How does a small helical protein take hold of a surface made of strands and loops? That was the problem posed by this site on the cell envelope integrity protein TolA, from Hyphomicrobiales. Greasy side chains lay beside positive charges and exposed backbone, and a binder that covers polar groups like these has to repay them for the water they lose.

Here is the target sequence: MNSVARWLAAAGMMLASAVHSSNAAELNTMNDVGTAIQACWTPPADAGTASVTLSFSFKRDGTLIGPPRPTAVKVEGDAKAKNSFVDAATTALQNCLPLTLSPKLAQGIAGKVFTLQFSSPK

And here is the starting minibinder, 81 residues long: SEEEMERIWRYVYGSDDPEVRVRRAERVLRLFEESGGKDEGLRAFIESLAKHVLRDLLRNNPESSPEVLRIARRLLYELTQ

Co-folded model of the target and the binder:
Amino acid sequence: MNSVARWLAAAGMMLASAVHSSNAAELNTMNDVGTAIQACWTPPADAGTASVTLSFSFKRDGTLIGPPRPTAVKVEGDAKAKNSFVDAATTALQNCLPLTLSPKLAQGIAGKVFTLQFSSPK
Amino acid sequence: SEEEMERIWRYVYGSDDPEVRVRRAERVLRLFEESGGKDEGLRAFIESLAKHVLRDLLRNNPESSPEVLRIARRLLYELTQ
Repeated sequence: MNSVARWLAAAGMMLASAVHSSNAAELNTMNDVGTAIQACWTPPADAGTASVTLSFSFKRDGTLIGPPRPTAVKVEGDAKAKNSFVDAATTALQNCLPLTLSPKLAQGIAGKVFTLQFSSPK
Repeated sequence: SEEEMERIWRYVYGSDDPEVRVRRAERVLRLFEESGGKDEGLRAFIESLAKHVLRDLLRNNPESSPEVLRIARRLLYELTQ
């Protein structure tokens, strides 16, 4: 009788734990920004060895100042292959936003331009 | 003034040609100085943007015209003082 009720309660607690695991940590440094963005990046499975470098900048609220710009594209293939990889990197960046910025970092970030390489190892 | 930053971003990066980006960055720096250069946040943004554009030309486009390479080297030196 009591043993069945205890097991059902434990299952309910596990669901609550999953909800808390989705919270994003507050970013405190410029290095944290680069790390957080890289954590949002999953290279496309069929990209092969490829990379794109994006330039971007942030508002104080963790959203973009303007559209991110590819500044170096190292993707084998035609224009479709290159555009597909650039679009994947751009989408990953946009889906990572807004960043959760500490008040000190938010104050300092608006004057900072980032250049970050998005790579597929194979 | 984040609206001003976005207008500058779109102007400088509105071309895919790295030489055009350098000339636009130079123009933005000049216009900012002529405006008095008092907005520290905007100055930091313009200088950061210009440094990235200048470094991209020098590192990734060393075959650029000699005039643009000279501009980029001079401006990057001035911005890192």

Every structure and every binding outcome here was computed rather than measured. At the start, the binder's first helix ran past the target's K59, I65, P67 and R69, while its third helix lay against the target's G111, V113 and T115. Each trial made one swap in the best design so far, which I will call the template, and a swap was carried forward only if it improved the prediction.

The first trial was F45I, and the call for predicted binding was down, by a long way. In the binder's third helix, F45 had rested against the target's I65 and G111. With isoleucine, no reliable arrangement of the complex emerged. Both residues are hydrophobic, so the likely difficulty was shape: a short, branched side chain cannot cover what a flat ring covers.

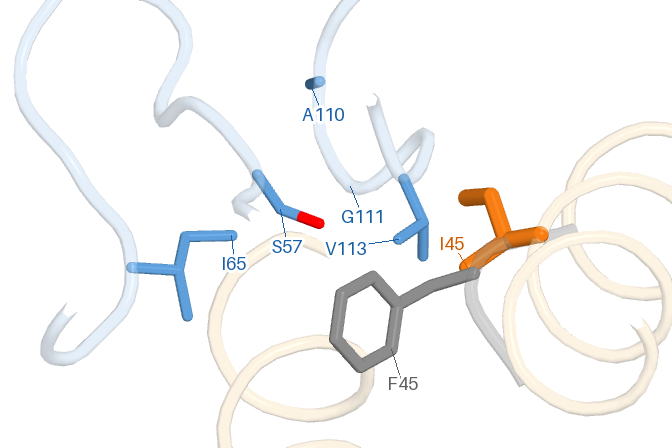
The F45I swap, with the old side chain in gray, the new one in orange, and target residues S57, I65, G111 and V113 in blue. The close-ups each come from a single predicted structure, whose polar contacts are dashed; only those that persist from model to model count as bonds in the text.

The F45M variant was predicted to associate far less readily than the template. Methionine is longer and more pliable than isoleucine, yet the binder again found no convincing position. Apparently a flexible chain could not stand in for the ring between the target's I65 and G111 either.

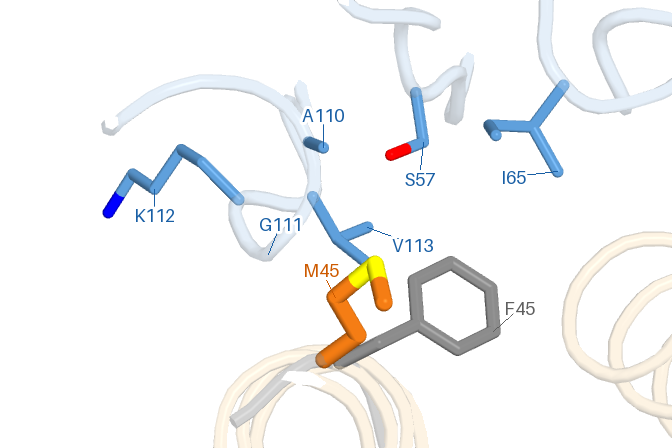
The F45M variant laid onto the earlier design's pose, near target residues I65, G111 and V113.

Modelled binding after M5I was much weaker. The binder's M5, in the first helix, had also leaned on the target's I65. The variant's placement was too uncertain to read contacts from, but isoleucine branches right beside the backbone and may have lacked the reach to make the same contact.

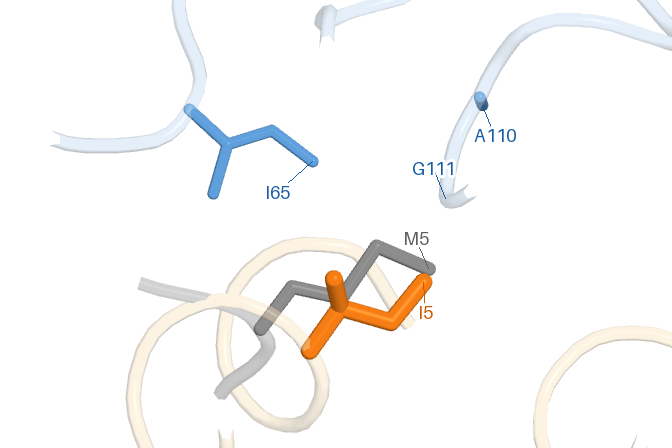
The M5I swap beside target residues I65, A110 and G111.

The computed effect of E2L on target engagement was a large reduction. Near the start of the first helix, E2 had lain against the target's K59 and I65, made a hydrogen bond to the backbone of R60, and formed a salt bridge with that arginine. Leucine can supply neither polar interaction, which may be why no dependable complex was found.

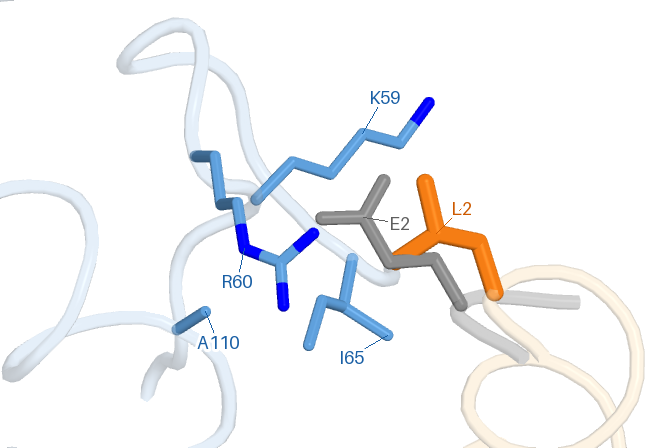
The E2L swap with target residues K59, R60 and I65.

Under R10A, the predicted interaction was essentially unaffected. The binder's R10, in the first helix, had touched the target's P67, whereas alanine made no lasting contact. Meanwhile the binder's M5 reached the target's G111, and its E6 gained packing and a salt bridge with the target's K59. Either the arginine contributed little or those gains offset its loss. The template kept R10.

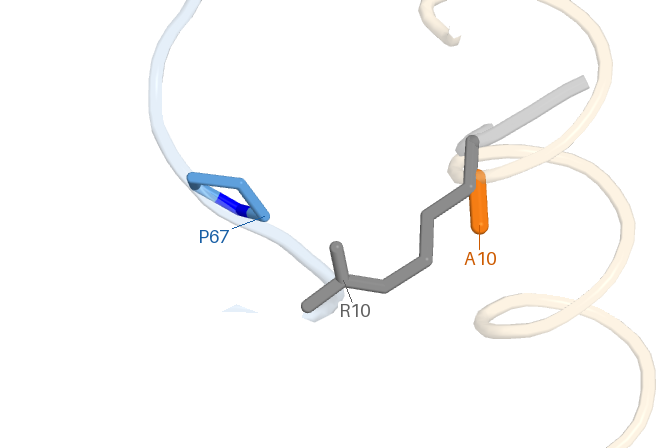
The R10A swap next to target residue P67.

For E2D, the call was that predicted binding went down. Aspartate kept the negative charge but was one carbon shorter. It still touched the target's K59, while losing I65 and both polar links to R60. Taken with the leucine result, this suggested that the position needed a polar group held far enough out to meet the loop.

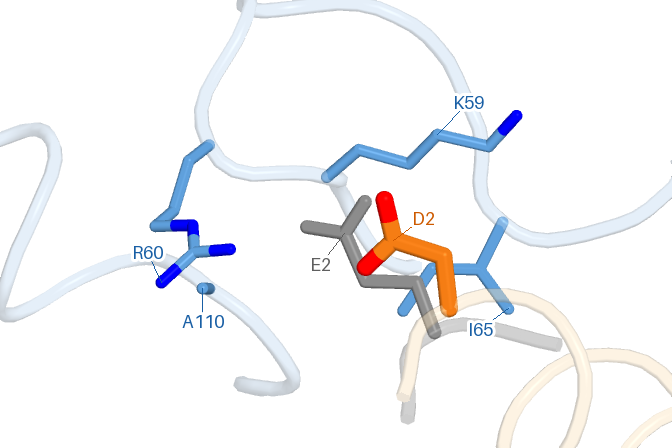
The E2D swap facing target residues K59, R60 and I65.

The W9F variant was expected to associate less readily than the template. From the first helix, W9 had spread over the target's S55, F56, S57, G66, R69 and V113, and made a hydrogen bond to the backbone of P67. Phenylalanine retained only F56 and R69. A smaller ring with no hydrogen bond donor plausibly explained the loss, even though a close approach of like charges, the binder's R21 and the target's R69, also disappeared.

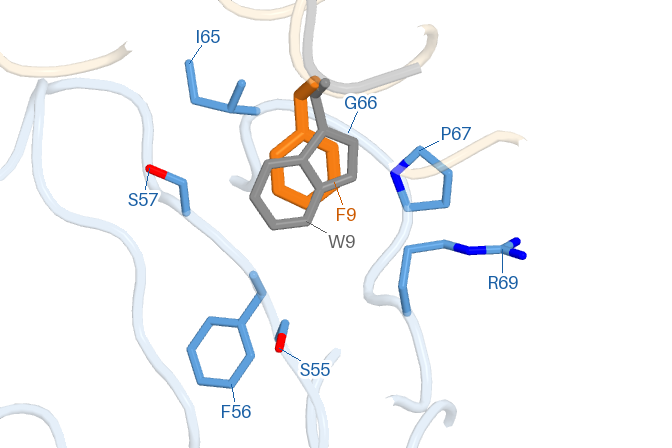
The W9F swap among target residues S55, F56, P67 and R69.

Predicted binding after W9Y was weaker too. Tyrosine did make hydrogen bonds, to the target's backbone at S55 and P67, and it nestled against F56, I65, G66, P67 and R69. But it missed V113, and two third-helix packing contacts went as well: the binder's F45 with the target's I65, and the binder's S48 with the target's V113. A donor alone seemed insufficient without the shape of the fused rings.

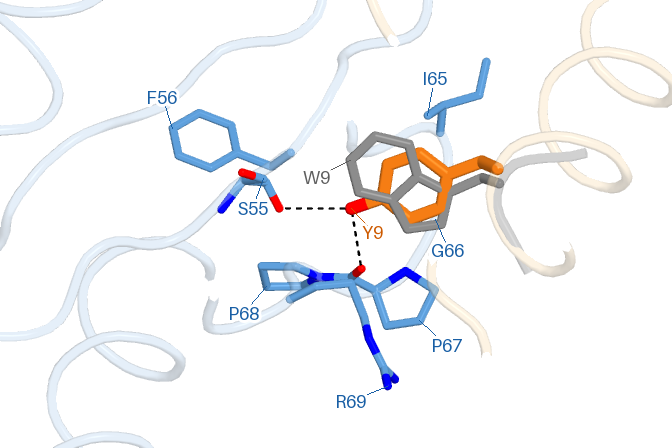
The W9Y swap among target residues S55, F56, I65, P67 and R69.

With A44E, modelled target engagement was comparable to the template's. This third-helix position only grazed the target's G111, whether it held alanine or glutamate. The added charge presumably stayed in water, and the swap was not kept.

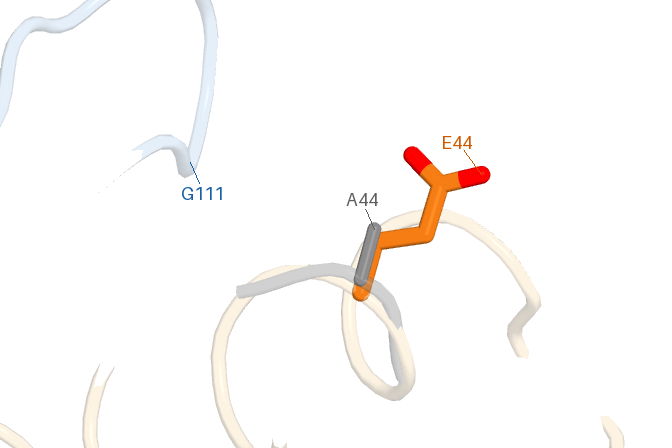
The A44E swap near target residue G111.

Under F45Y, interaction with the target was predicted to be disfavoured. The ring still met the target's I65 and G111, and it added packing with S57 and V113 and a hydrogen bond to S57. However, the binder's W9 lost its own contact with that serine, and the binder's S48 stopped packing against that valine. The hydroxyl may have won its place at its neighbours' expense. The starting design remained the template.

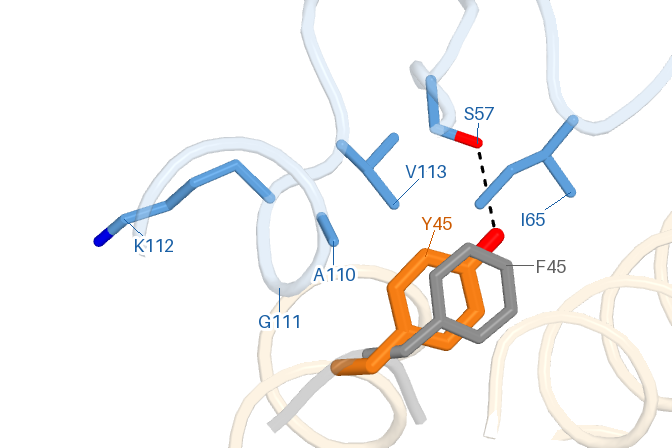
The F45Y swap with target residues S57, I65, G111 and V113.

For Y13M, the call was that predicted binding went up. At the end of the first helix, methionine did what tyrosine had done, lying against the target's R69 and hydrogen bonding to it through the binder's backbone. What was new was a second backbone hydrogen bond to R69, from the binder's G14. Perhaps the slimmer side chain let the arginine settle against the helix end, where free carbonyls suit a positive charge. Although the binder's W9 and S48 lost packing with the target's R69 and V113, respectively, Y13M became the template.

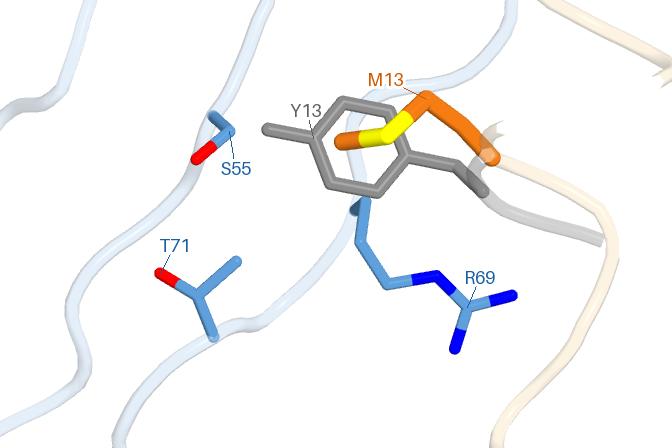
The Y13M swap beside target residues S55, R69 and T71.

Computed binding after E6A was about the same. Alanine at this first-helix position touched the target's I65 just as glutamate had, although the binder's E2 and F45 lost contact with that isoleucine. The carboxylate appeared dispensable, but removing it brought no gain, so E6 stayed.

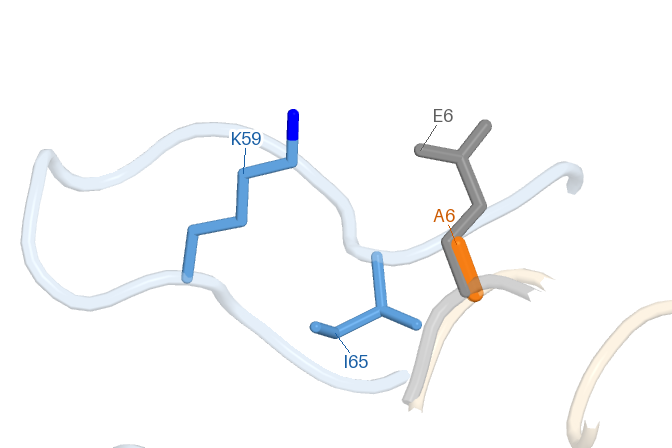
The E6A swap near target residues K59 and I65.

The predicted effect of E2Y on target engagement was an improvement. In this template, E2 had met the target's K59 and I65 and bonded to the backbone of R60, without the earlier salt bridge. Tyrosine preserved those contacts, while the binder's E6 gained the target's G66 and its W9 regained the target's R69. Recall that leucine lacked a polar tip and aspartate lacked length. Tyrosine has both, along with a broad face for packing, which probably suited this loop. The template was now E2Y/Y13M.

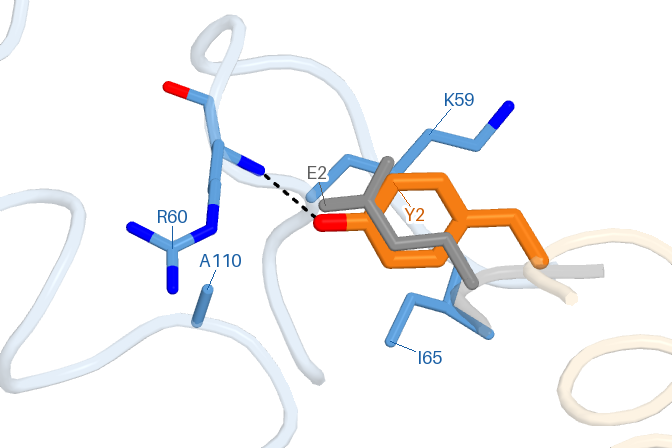
The E2Y swap alongside target residues K59, R60 and I65.

Under W9M, the modelled interaction was strongly disfavoured. Of the tryptophan's contacts, methionine kept only the target's F56. The loss spread along the first helix: the binder's E6 and R10 left the target's I65 and P67, and its M13 lost the backbone bond to the target's R69. The binder's R10 also came near that like-charged arginine. New packing and a hydrogen bond between the binder's H52 and the target's T115 did not compensate. The tryptophan seemed to position the whole helix.

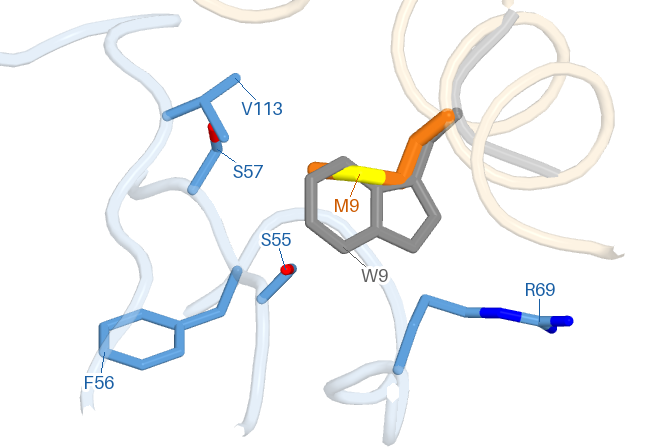
The W9M swap, with the old binder laid onto the new pose, near target residues S55, F56, R69 and V113.

The W9L variant was predicted to associate far less readily than the template, and it yielded no trustworthy bound structure. Leucine has neither a broad ring to cover the surface around the target's F56 nor a donor for the backbone of P67. Smaller aromatics had been costly here and aliphatic chains much more so, which pointed to a need for a large, flat side chain.

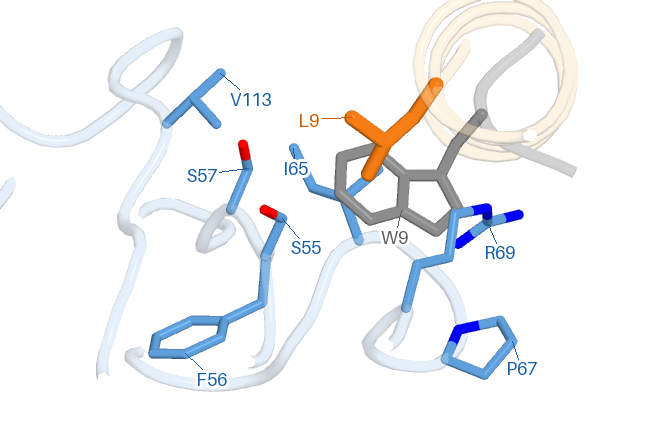
The W9L swap among target residues S55, F56, P67, R69 and V113.

For D56N, the call on predicted binding was up. The binder's residue 56, in the third helix, only brushed the target's T71 before and after, so its own contacts did not explain the gain. Elsewhere, the binder's R21 acquired a hydrogen bond to the backbone of the target's P70, while coming close to the positive R69. Removing a negative charge may have freed R21 to move, though that is conjecture. The template became E2Y/Y13M/D56N.

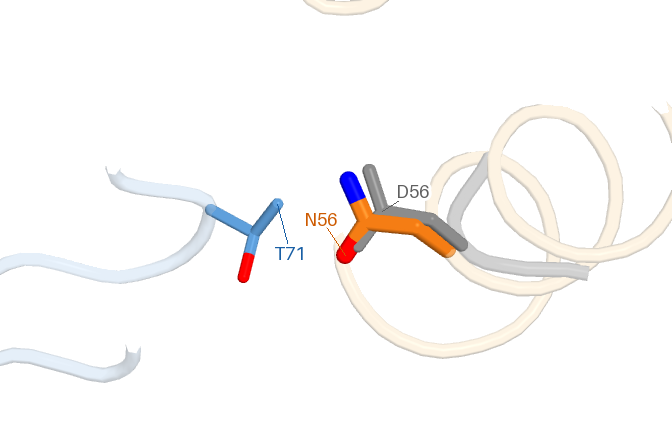
The D56N swap near target residue T71.

Expected binding after S15E was much the same. In the loop following the binder's first helix, serine had made only glancing contact with the target's R69. Glutamate could in principle pair with that arginine, but it found no consistent partner on the target, and the template kept its serine.

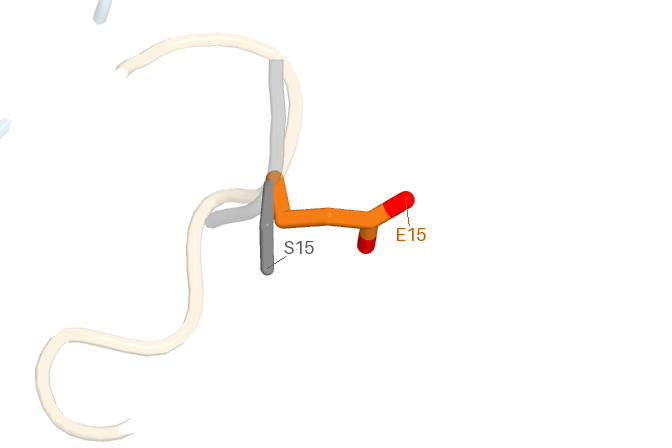
The S15E swap, with no target residue close enough to be drawn.

With R21I, computed target engagement was reduced. Isoleucine at this second-helix position removed the like charge near the target's R69, but it also gave up the bond to the backbone of P70 and made no stable contact of its own. The binder's G14 lost its bond to the target's R69, and its E6 left the target's G66. Those interactions were apparently worth more than relief from the repulsion, so R21 stayed.

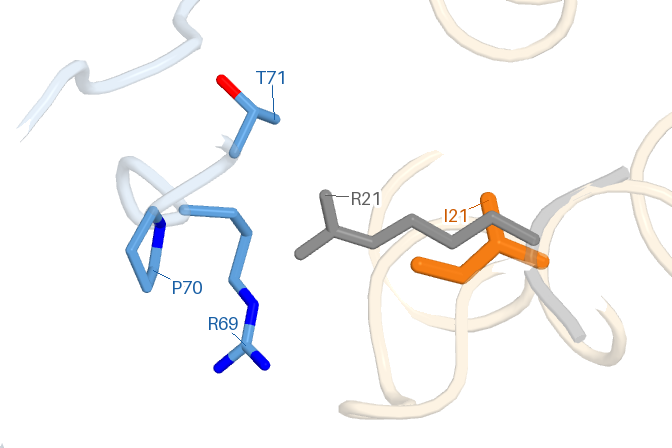
The R21I swap with target residues R69, P70 and T71.

Under M13E, the interaction was predicted to be disfavoured. Glutamate kept methionine's packing and backbone bond with the target's R69 and added a salt bridge, and the backbone of the binder's S15 bonded to that arginine too. Yet the binder's G14 and W9 both lost their hold on R69, and its E6 left the target's G66. The charge may have drawn the arginine into a less useful position. Of the three residues tried here, only methionine came with the G14 bond.

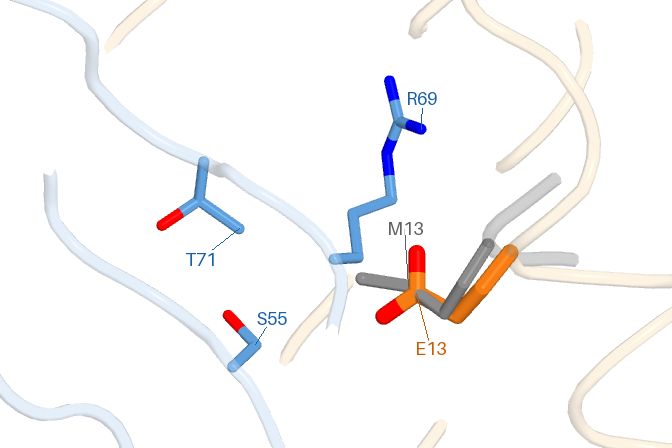
The M13E swap beside target residues S55, R69 and T71.

The best design overall was therefore E2Y/Y13M/D56N, predicted to bind far better than the start, with a confidently modelled interface.

Here is its sequence: SYEEMERIWRYVMGSDDPEVRVRRAERVLRLFEESGGKDEGLRAFIESLAKHVLRNLLRNNPESSPEVLRIARRLLYELTQ

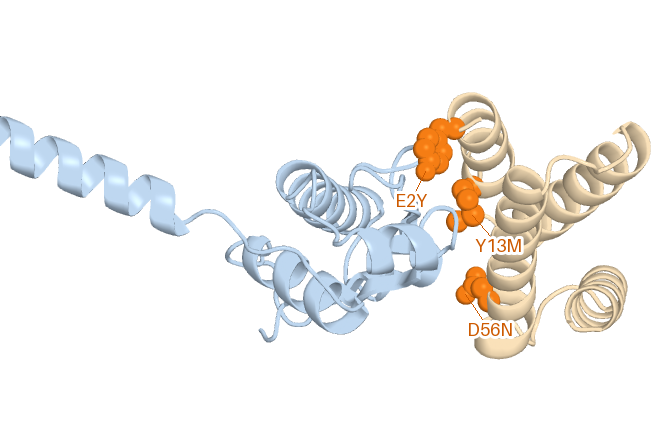
The whole final complex, with the target in pale blue, the binder in pale orange, and the E2Y/Y13M/D56N side chains as orange spheres.

So what did this target want from a binder? The predictions favoured tryptophan at binder position 9, covering the surface around the target's F56 and bonding to the backbone of P67. Around the target's I65, they favoured methionine at binder position 5 and a plain phenylalanine ring at 45. Binder position 2 did best with tyrosine, long enough to pack and still bond to the backbone of the target's R60.

Near the target's R69, the predictions favoured methionine at binder position 13, with the binder's backbone at 13 and 14 holding that arginine and its D16 supplying a salt bridge. They also preferred arginine at binder position 21, reaching the backbone of the target's P70, and neutral asparagine over aspartate at 56. The swaps tried at binder positions 6, 10, 15 and 44 made little difference. What the predictions argued against was shrinking or removing the rings at 9 and 45, adding a hydroxyl at 45, putting isoleucine at 5 or 21, leaving position 2 short or purely greasy, and buying a salt bridge at 13 at the cost of the contacts around it.